The target is a GntR family transcriptional regulator from Actinomycetes.

Target sequence: MKEQQLLVAEIVPFLLSRGYGPNERAPSERELAERFGVSRPQVREALSVLEALRLIERRPKSGIYMTTESASIEALRLFAEIGVPLSGDLVGEIVEVRRIQEVEAIRLASRRHTEENLETLRGCLAEWTDALTDPARIAELDRAFHCGIVRAAQNSVLLSLVDLFFLMTKRRRVFYFSDPARCRQSLAEHQQILDALVDRDEEAAVRRLDKHLSSATKYWEYLLNGSPSTPDGSRPS

Starting minibinder: GRRRGSSDDEAEEEEVEEKLKELTLLQLNVMESGKIPTSEQLRRIFELMGFIFERNPKLIPAVLRMFVNSVGPVLFNAQ

Modelled complex:
């Protein structure tokens, strides 16, 4: 581990835990050097790394401030627009993590959902039937449905993590829904999941979601292997 | 900033700070090496993020920003 990395790893939790506001000055280079027992040039290098991570910004003649913009939303939107492709091996592992997260989210959602949450999900399915010939629209409705379930879990950490994965897979979902059979199958599967949520039937909700995600995985595996299989296969959303 | 007065609150804050330190080191290692993180590294990164977010949701934007600017370019440019 490089000495610079260790210093950055000490400074990050210190700055983030303090809760500096948008116009509140963070400690100076001198103050940080004194606090961590290092030279000012070492702090300067570490702060350059923090600036590259977009955790801080320098304001000329005023000092160092915490970045306050919603960088997570902007960065995720940028990655989605660039369409950065992921390796096949990593995609499989990311999909596995997403599945774990969504299955646990729907357990919570089965107990915690509100009528507003259900209205959002119903809206996604109602609009789905009108958009069957528009794969880009269906891909967005699919995202909204899955994120709506995670929002119904009432845990904003889960929602943020699931949103990240959906932005990373946007182009794959549009491709997936270019097949009308996939659109119709996913609609039917989403309706079954919603029915279980309405009934607050946790076991059915988990089972139906897990089956839905497995169908997506099987279809994606079929596409990667290049062999035609059953039309009811699905890929991760 | 506001200071917590109980030892239980102080211990929880220290645990979050310890997890932030580990997360930062993992992400910096990925950024500096330029190598695609292993499945074990990525799983640990998400475990740490989940731990931190559950205990201090105010950290979500900064931690996601750190991930996107450290690990993101390696993951998204390595196809």
């Amino acid at each position: 581990m490089k000495e610079q990395q260790l210093l950055v790893a000490e400074i990050v939790p210190f700055l983030l835990s303090r809760g500096y506001g948008p116009n509140e000055r963070a400690p100076s280079e001198r103050e940080l050097a004194e606090r961590f027992g290092v030279s000012r040039p070492q702090v300067r290098e570490a702060l350059s790394v923090l600036e590259a991570l977009r955790l801080i910004e320098r304001r000329p003649k005023s000092g160092i401030y915490m970045t306050t913009e919603s960088a997570s939303i902007e960065a995720l939107r940028l990655f989605a627009e660039i369409g950065v492709p992921l390796s096949g091996d990593l995609v499989g592992e990311i999909v596995e993590v997403r599945r774990i997260q969504e299955v646990e989210a729907i357990r919570l959602a089965s107990r915690r959902h509100t009528e507003e949450n259900l209205e959002t999900l119903r809206g996604c399915l109602a609009e789905w039937t009108d958009a069957l010939t528009d794969p880009a629209r269906i891909a967005e409705l699919d995202r909204a449905f899955h994120c709506g379930i995670v929002r119904a879990a009432q845990n904003s950490v889960l929602l943020s993590l699931v949103d990240l994965f959906f932005l990373m897979t946007k182009r794959r979902r549009v491709f997936y829904f270019s097949d009308p059979a996939r659109c119709r199958q996913s609609l039917a599967e989403h309706q079954q999941i919603l029915d279980a949520l309405v009934d607050r039937d946790e076991e059915a909700a988990v089972r139906r979601l897990d089956k839905h995600l497995s169908s997506a995985t099987k279809y994606w595996e079929y596409l990667l292997n290049g062999s035609p299989s059953t039309p009811d296969g699905s890929r991760p959303s | 900033g506001r200071r917590r007065g109980s030892s239980d609150d102080e211990a929880e804050e220290e645990e979050v700070e310890e997890k932030l330190k580990e997360l930062t080191l993992l992400q910096l290692n990925v950024m500096e090496s330029g190598k695609i993180p292993t499945s074990e590294q990525l799983r640990r990164i998400f475990e740490l993020m989940g731990f931190i977010f559950e205990r201090n949701p105010k950290l979500i934007p900064a931690v996601l920003r750190m991930f996107v600017n450290s690990v993101g370019p390696v993951l998204f440019n390595a196809q």

All structures and effects described here come from computational predictions of the interface, not from measurements.

## Mutant 1: positions 28 and 76

Alanine in place of the binder's Leu28, with asparagine in place of Phe76, is predicted to impair binding severely. In the starting design, Leu28 rests against target Gln5 and Val8, and Phe76 against target Phe79, Val84 and Met168. The mutant cannot be placed reliably, perhaps because both its first and third helices lose hydrophobic surface.

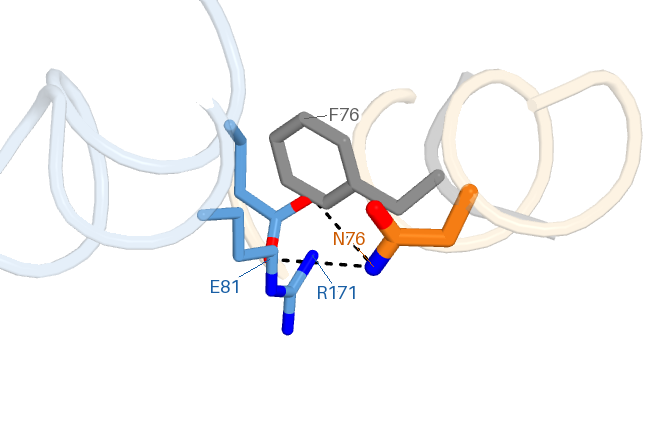
Asparagine (orange) in place of Phe76 (gray, overlaid from the old binder), with target Glu81 and Arg171 (blue). Only one of the repeated predictions is pictured each time, with dashes for its possible hydrogen bonds; only those that persist from model to model count as bonds in the text.

## Mutant 2: positions 65 and 69

Leucine in place of Arg65 and histidine in place of Asn69 are predicted to be tolerated, without gain. Arginine hydrogen-bonds to the backbone of target Arg54, Thr67 and Glu69; leucine instead packs against target Arg54, Ser72 and Ala75, which may compensate. Histidine keeps asparagine's contacts with target Leu53 and Arg54. The starting design remains the current lead.

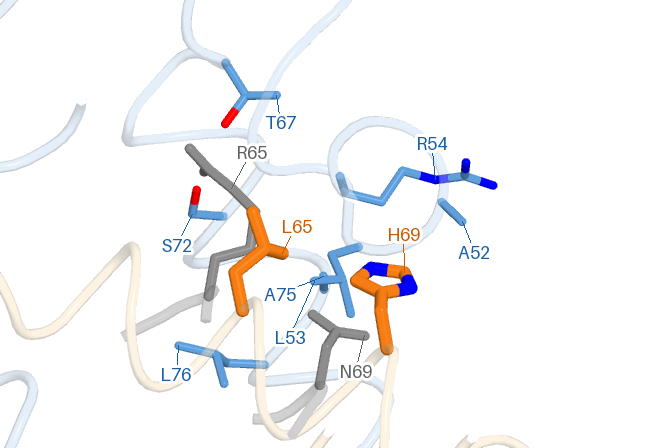
Binder Leu65 and His69, with target Leu53, Arg54, Ser72 and Ala75.

## Mutant 3: positions 39 and 65

With asparagine in place of Ser39 and tryptophan in place of Arg65, predicted affinity is lower. Ser39 touches target Glu93 in the current lead, but the mutant's pose is uncertain. A rigid indole may fit poorly where flexible arginine reaches the target backbone, though either mutation could be responsible.

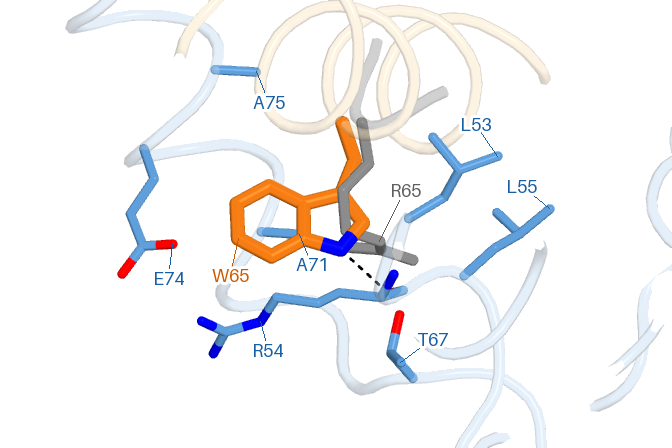
Tryptophan in place of Arg65, with target Arg54, Thr67 and Glu74.

## Mutant 4: positions 60 and 73

Leucine in place of both Ile60 and Pro73 leaves predicted affinity about the same. Position 60 loses its contact with target Val157, and position 73 has no lasting partner either way. Binder Met66 picks up target Val12. Neither mutation is kept.

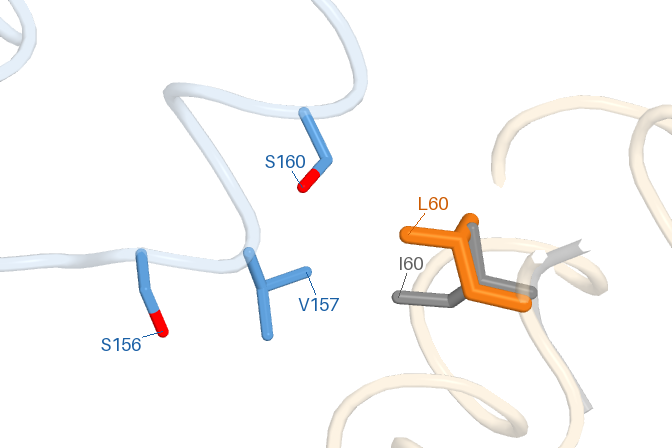
Leucine in place of Ile60, with target Ser156, Val157 and Ser160.

## Mutant 5: positions 21 and 39

Threonine in place of Lys21 and arginine in place of Ser39 are predicted to be neutral. Lysine's salt bridge to target Glu10 gives way to a hydrogen bond with the backbone of target Ala9. Position 39 leaves target Glu93 and binder Met31 leaves target Leu53, while binder Phe76 gains target Leu78. The salt bridge appears replaceable, but the current lead stands.

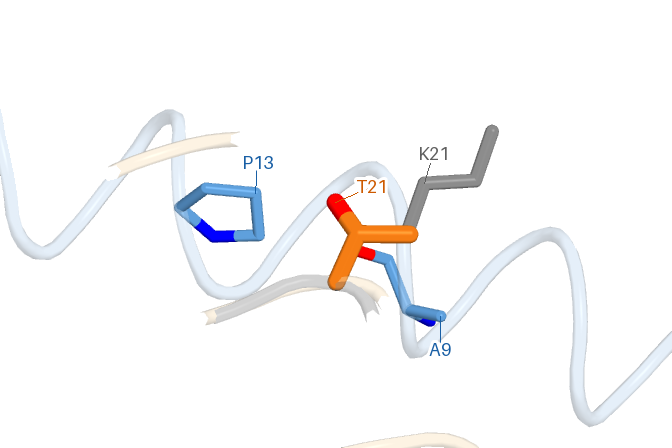
Threonine in place of Lys21, old binder overlaid, with target Ala9 and Pro13.

## Mutant 6: positions 25 and 69

Valine in place of Leu25 and isoleucine in place of Asn69 bring a large predicted loss. Leu25 spans target Met1, Gln5, Leu6 and Ala9, and Asn69 meets target Leu53 and Arg54. No dependable pose emerges. Valine's shorter reach could matter, as could the beta branching of both replacements, which fits awkwardly in helices.

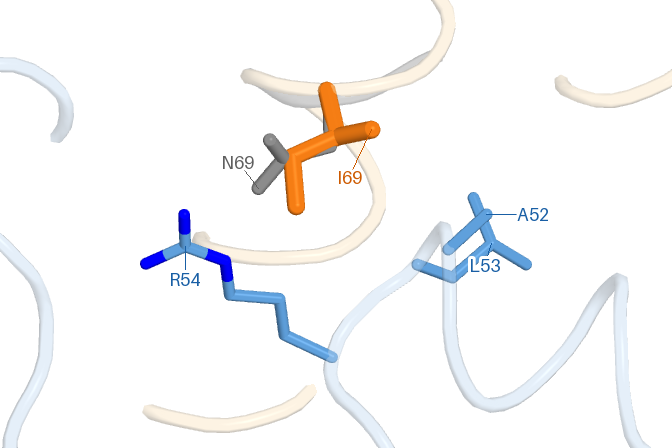
Isoleucine in place of Asn69, old binder overlaid, with target Ala52, Leu53 and Arg54.

## Mutant 7: positions 65 and 79

Glutamate in place of Arg65 and methionine in place of Gln79 make little difference to predicted binding and are not retained. In a shifted pose, Glu65 lies against target Arg54 and hydrogen-bonds to the backbone of target Ser72, while binder Val68 gains target Leu78. Neither residue at 79 makes steady contact. Positive charge at 65 seems dispensable.

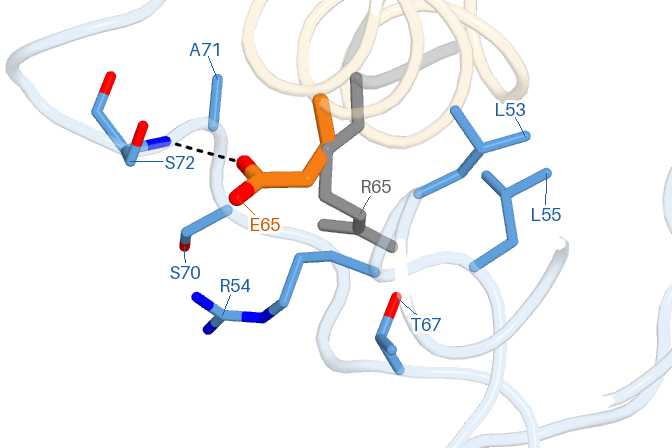
Glutamate in place of Arg65, with target Arg54, Thr67 and Ser72.

## Mutant 8: positions 65 and 76

Tyrosine in place of Arg65, with isoleucine in place of Phe76, is expected to reduce affinity. The mutations remove arginine's hydrogen-bonding group and the ring beside target Phe79, Val84 and Met168. The modelled complex is too uncertain to show which matters more.

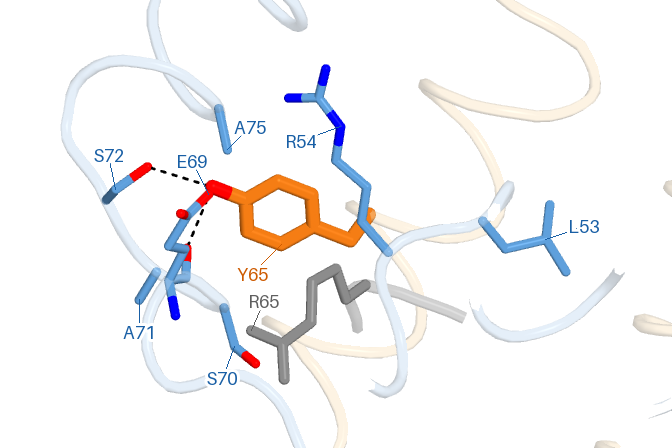
Tyrosine in place of Arg65, with target Arg54, Glu69 and Ser72.

## Mutant 9: positions 32 and 59

Leucine in place of Glu32 and tyrosine in place of Leu59 are predicted to improve binding, and this mutant becomes the current lead. Position 32 gives up a salt bridge to target Lys2 and a hydrogen bond to target Gln5, but still touches Gln5. Tyrosine, like leucine, covers target Leu16.

As the pose shifts, binder Lys21 and Met66 gain target Pro13 and Val12, respectively. Binder Ala62 loosens from target Leu16, and Arg65 loses its hydrogen bond to target Thr67. Better packing may outweigh the lost polar contacts, but neither mutation can be credited alone.

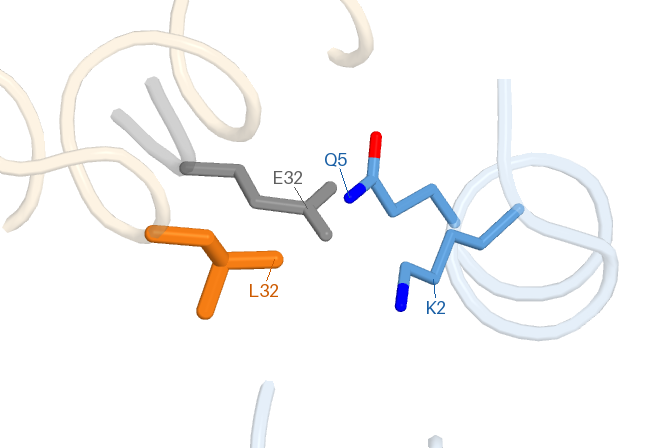
Leucine in place of Glu32, with target Lys2 and Gln5.

## Mutant 10: positions 24 and 72

Lysine in place of Thr24 and tryptophan in place of Gly72 are predicted to be very damaging. Thr24 nestles against target Val8, Ala9 and Val12, a nonpolar patch probably unsuited to a long, charged side chain. Gly72 has no stable target contact, yet may leave little room for tryptophan. Without a trustworthy pose, both explanations stay open.

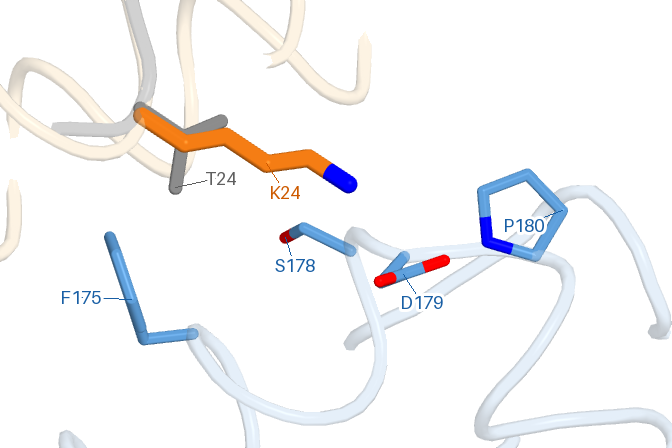
Lysine in place of Thr24, old binder overlaid, with target Phe175, Ser178 and Asp179.

## Mutant 11: positions 62, 69, 74 and 75

This mutant has histidine in place of both Ala62 and Asn69, proline in place of Val74 and isoleucine in place of Leu75. Predicted affinity is much higher, making it the current lead. Where alanine only grazes target Leu16 and Leu55, His62 packs against both and the target's Met66, apparently filling a gap. Ile75 reaches target Leu78 and Ile82, whereas leucine has no steady partner. His69 keeps target Leu53 and Arg54, and position 74 remains unengaged.

The binder also shifts, bringing its Leu42 onto target Ile82 and its Phe46 onto target Phe79 and Val84. This broader hydrophobic contact plausibly explains the combined gain.

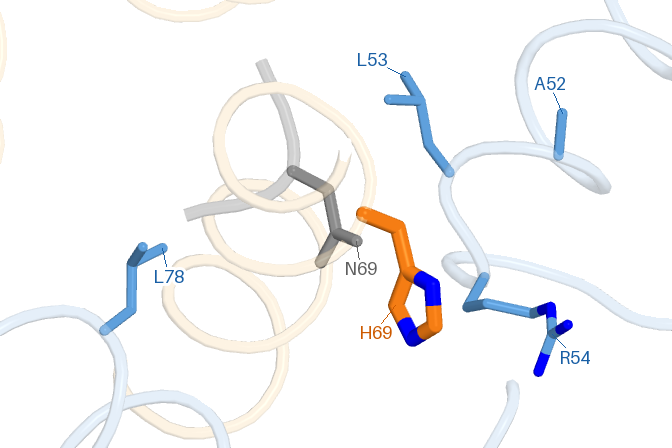
Histidine in place of Asn69, with target Leu53, Arg54 and Leu78.

## Mutant 12: positions 59 and 75

Leucine in place of both Tyr59 and Ile75 is expected to reduce affinity sharply. Leu59 still meets target Leu16, but Leu75 loses target Leu78 and Ile82. The pose moves, separating binder Leu42, Phe46 and Phe67 from target Ile82, Phe79 and Leu78, respectively. Since leucine is also hydrophobic, shape probably matters at one or both positions.

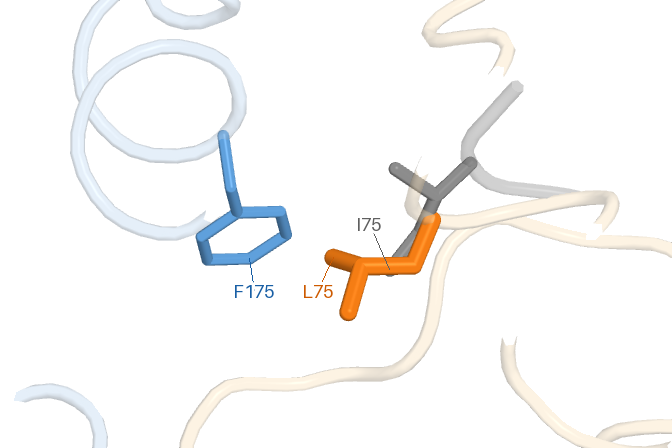
Leucine in place of Ile75, old binder overlaid, with target Phe175.

## Mutant 13: positions 17, 65, 66 and 76

Phenylalanine in place of Glu17, isoleucine in place of Met66 and tyrosine in place of both Arg65 and Phe76 give a large predicted loss. In the current lead, binder Met66 sits among target Val12, Leu53 and Leu55, where a branched residue might fit badly. The pose is unresolved and the cause unclear, although every mutant with an aromatic residue at 65 has fared worse.

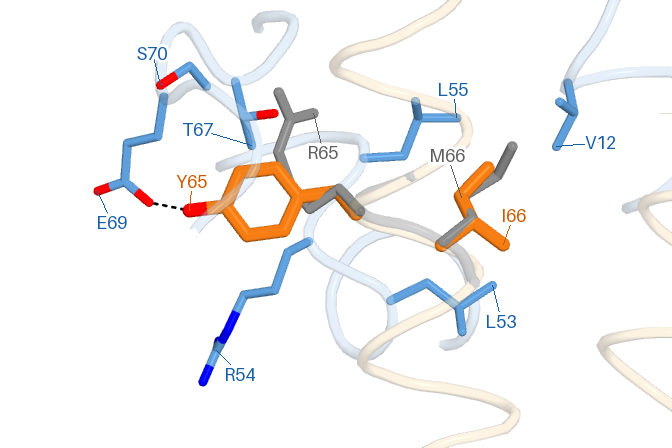
Binder Tyr65 and Ile66, with target Val12, Leu53, Arg54 and Leu55.

## Mutant 14: positions 62 and 66

With threonine in place of His62 and leucine in place of the binder's Met66, predicted affinity is far lower. Thr62 keeps target Leu16 and Leu55 but misses target Met66; Leu66 keeps target Leu53 and Leu55 but misses Val12. Binder Arg65 gains a hydrogen bond to target Thr67, apparently too little to offset the shorter reach of the replacements.

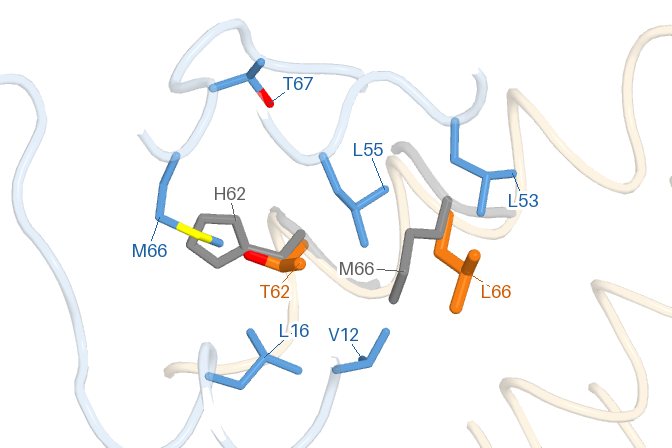
Binder Thr62 and Leu66, with target Val12, Leu16, Leu55 and Met66.

## Mutant 15: positions 17 and 27

Aspartate in place of Glu17 and methionine in place of Gln27 are predicted to be advantageous, and both join the current lead. Either acid at 17 touches target Pro13, and neither residue at 27 holds a target contact. Binder Leu25 gains target Met1, but the contacts do not clearly explain the result.

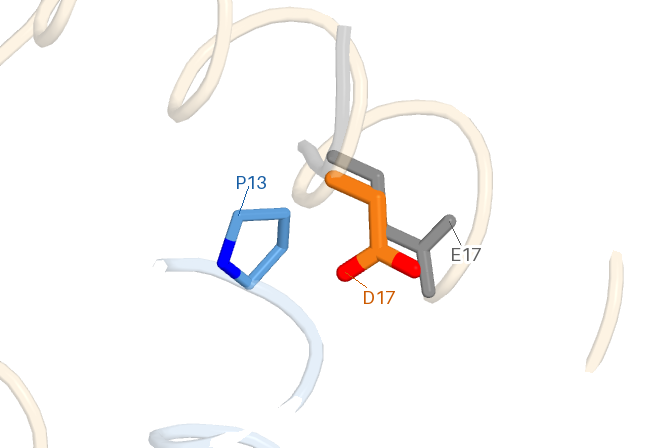
Aspartate in place of Glu17, with target Pro13.

## Mutant 16: positions 28, 29, 42 and 46

Glycine in place of both Leu28 and Asn29, phenylalanine in place of Leu42 and valine in place of Phe46 are predicted to impair binding greatly. No convincing pose results. The glycines remove packing against target Gln5 and Val8 and may weaken the binder's first helix. The other mutations could spoil the fit against target Phe79, Ile82 and Val84.

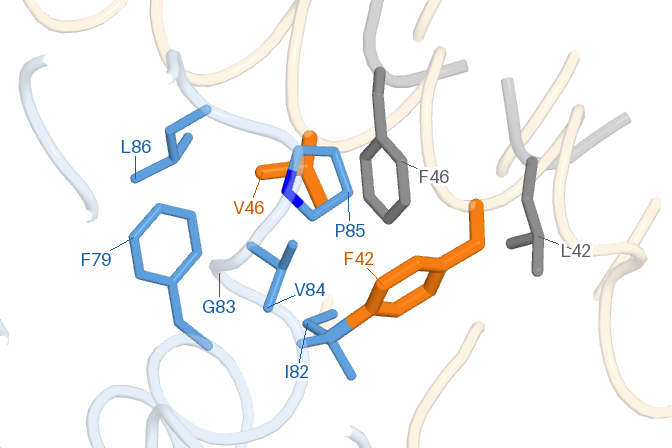
Binder Phe42 and Val46, with target Phe79, Ile82 and Val84.

## Mutant 17: positions 59 and 62

Leucine in place of Tyr59 and arginine in place of His62 are expected to reduce affinity steeply. Both replaced residues contact target Leu16, and the mutant's placement is unreliable. Arginine's charge may suit this nonpolar patch poorly, but Leu59 also accompanies the loss in mutant 12.

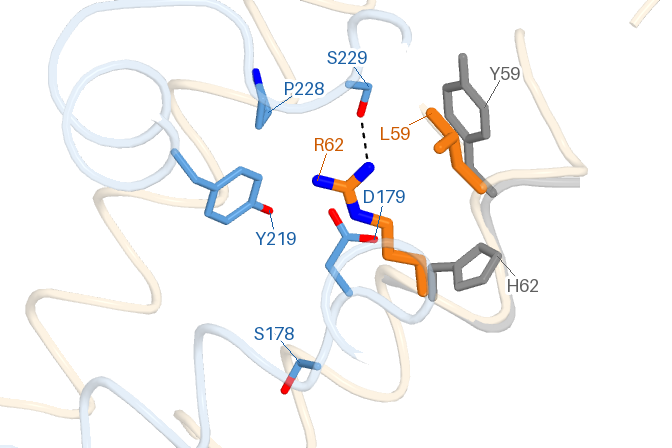
Binder Leu59 and Arg62, old binder overlaid, with target Ser178, Asp179 and Tyr219.

## What the predictions favor

Mutant 15 is the best design overall, with much higher predicted affinity than the start and a confidently modelled interface. It carries Asp17, Met27, Leu32, Tyr59, His62, His69, Pro74 and Ile75.

Final sequence: GRRRGSSDDEAEEEEVDEKLKELTLLMLNVMLSGKIPTSEQLRRIFELMGFIFERNPKYIPHVLRMFVHSVGPPIFNAQ

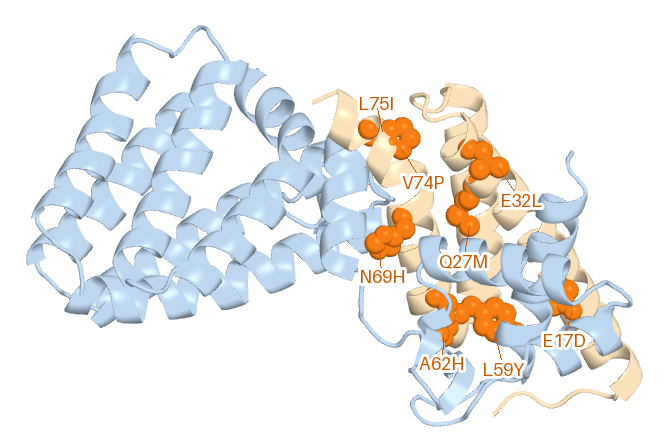
The final complex, with the target pale blue, the binder pale orange and mutated side chains as orange spheres.

The predictions favor broad, closely fitted hydrophobic contact. On the binder's first helix, compact Thr24 and leucines at 20, 25, 28 and 32 follow the target from Met1 to Leu16. On its third helix, rings at 59 and 62 and a long, flexible methionine at 66 cover target Val12, Leu16, Leu53, Leu55 and Met66. Binder Ile75, Leu42, Phe46 and Phe67 engage target Leu78, Phe79, Ile82 and Val84. Binder Arg65 hydrogen-bonds to the target backbone, though leucine and glutamate appear tolerated in the starting design.

Because the mutations come in groups, the cautions are inferences. The predictions argue against aromatic residues at binder position 65, long cationic side chains at 24 or 62, smaller ones at 25, 28, 46 or 76, branched ones at 66, and a joint return to leucine at 59 and 75.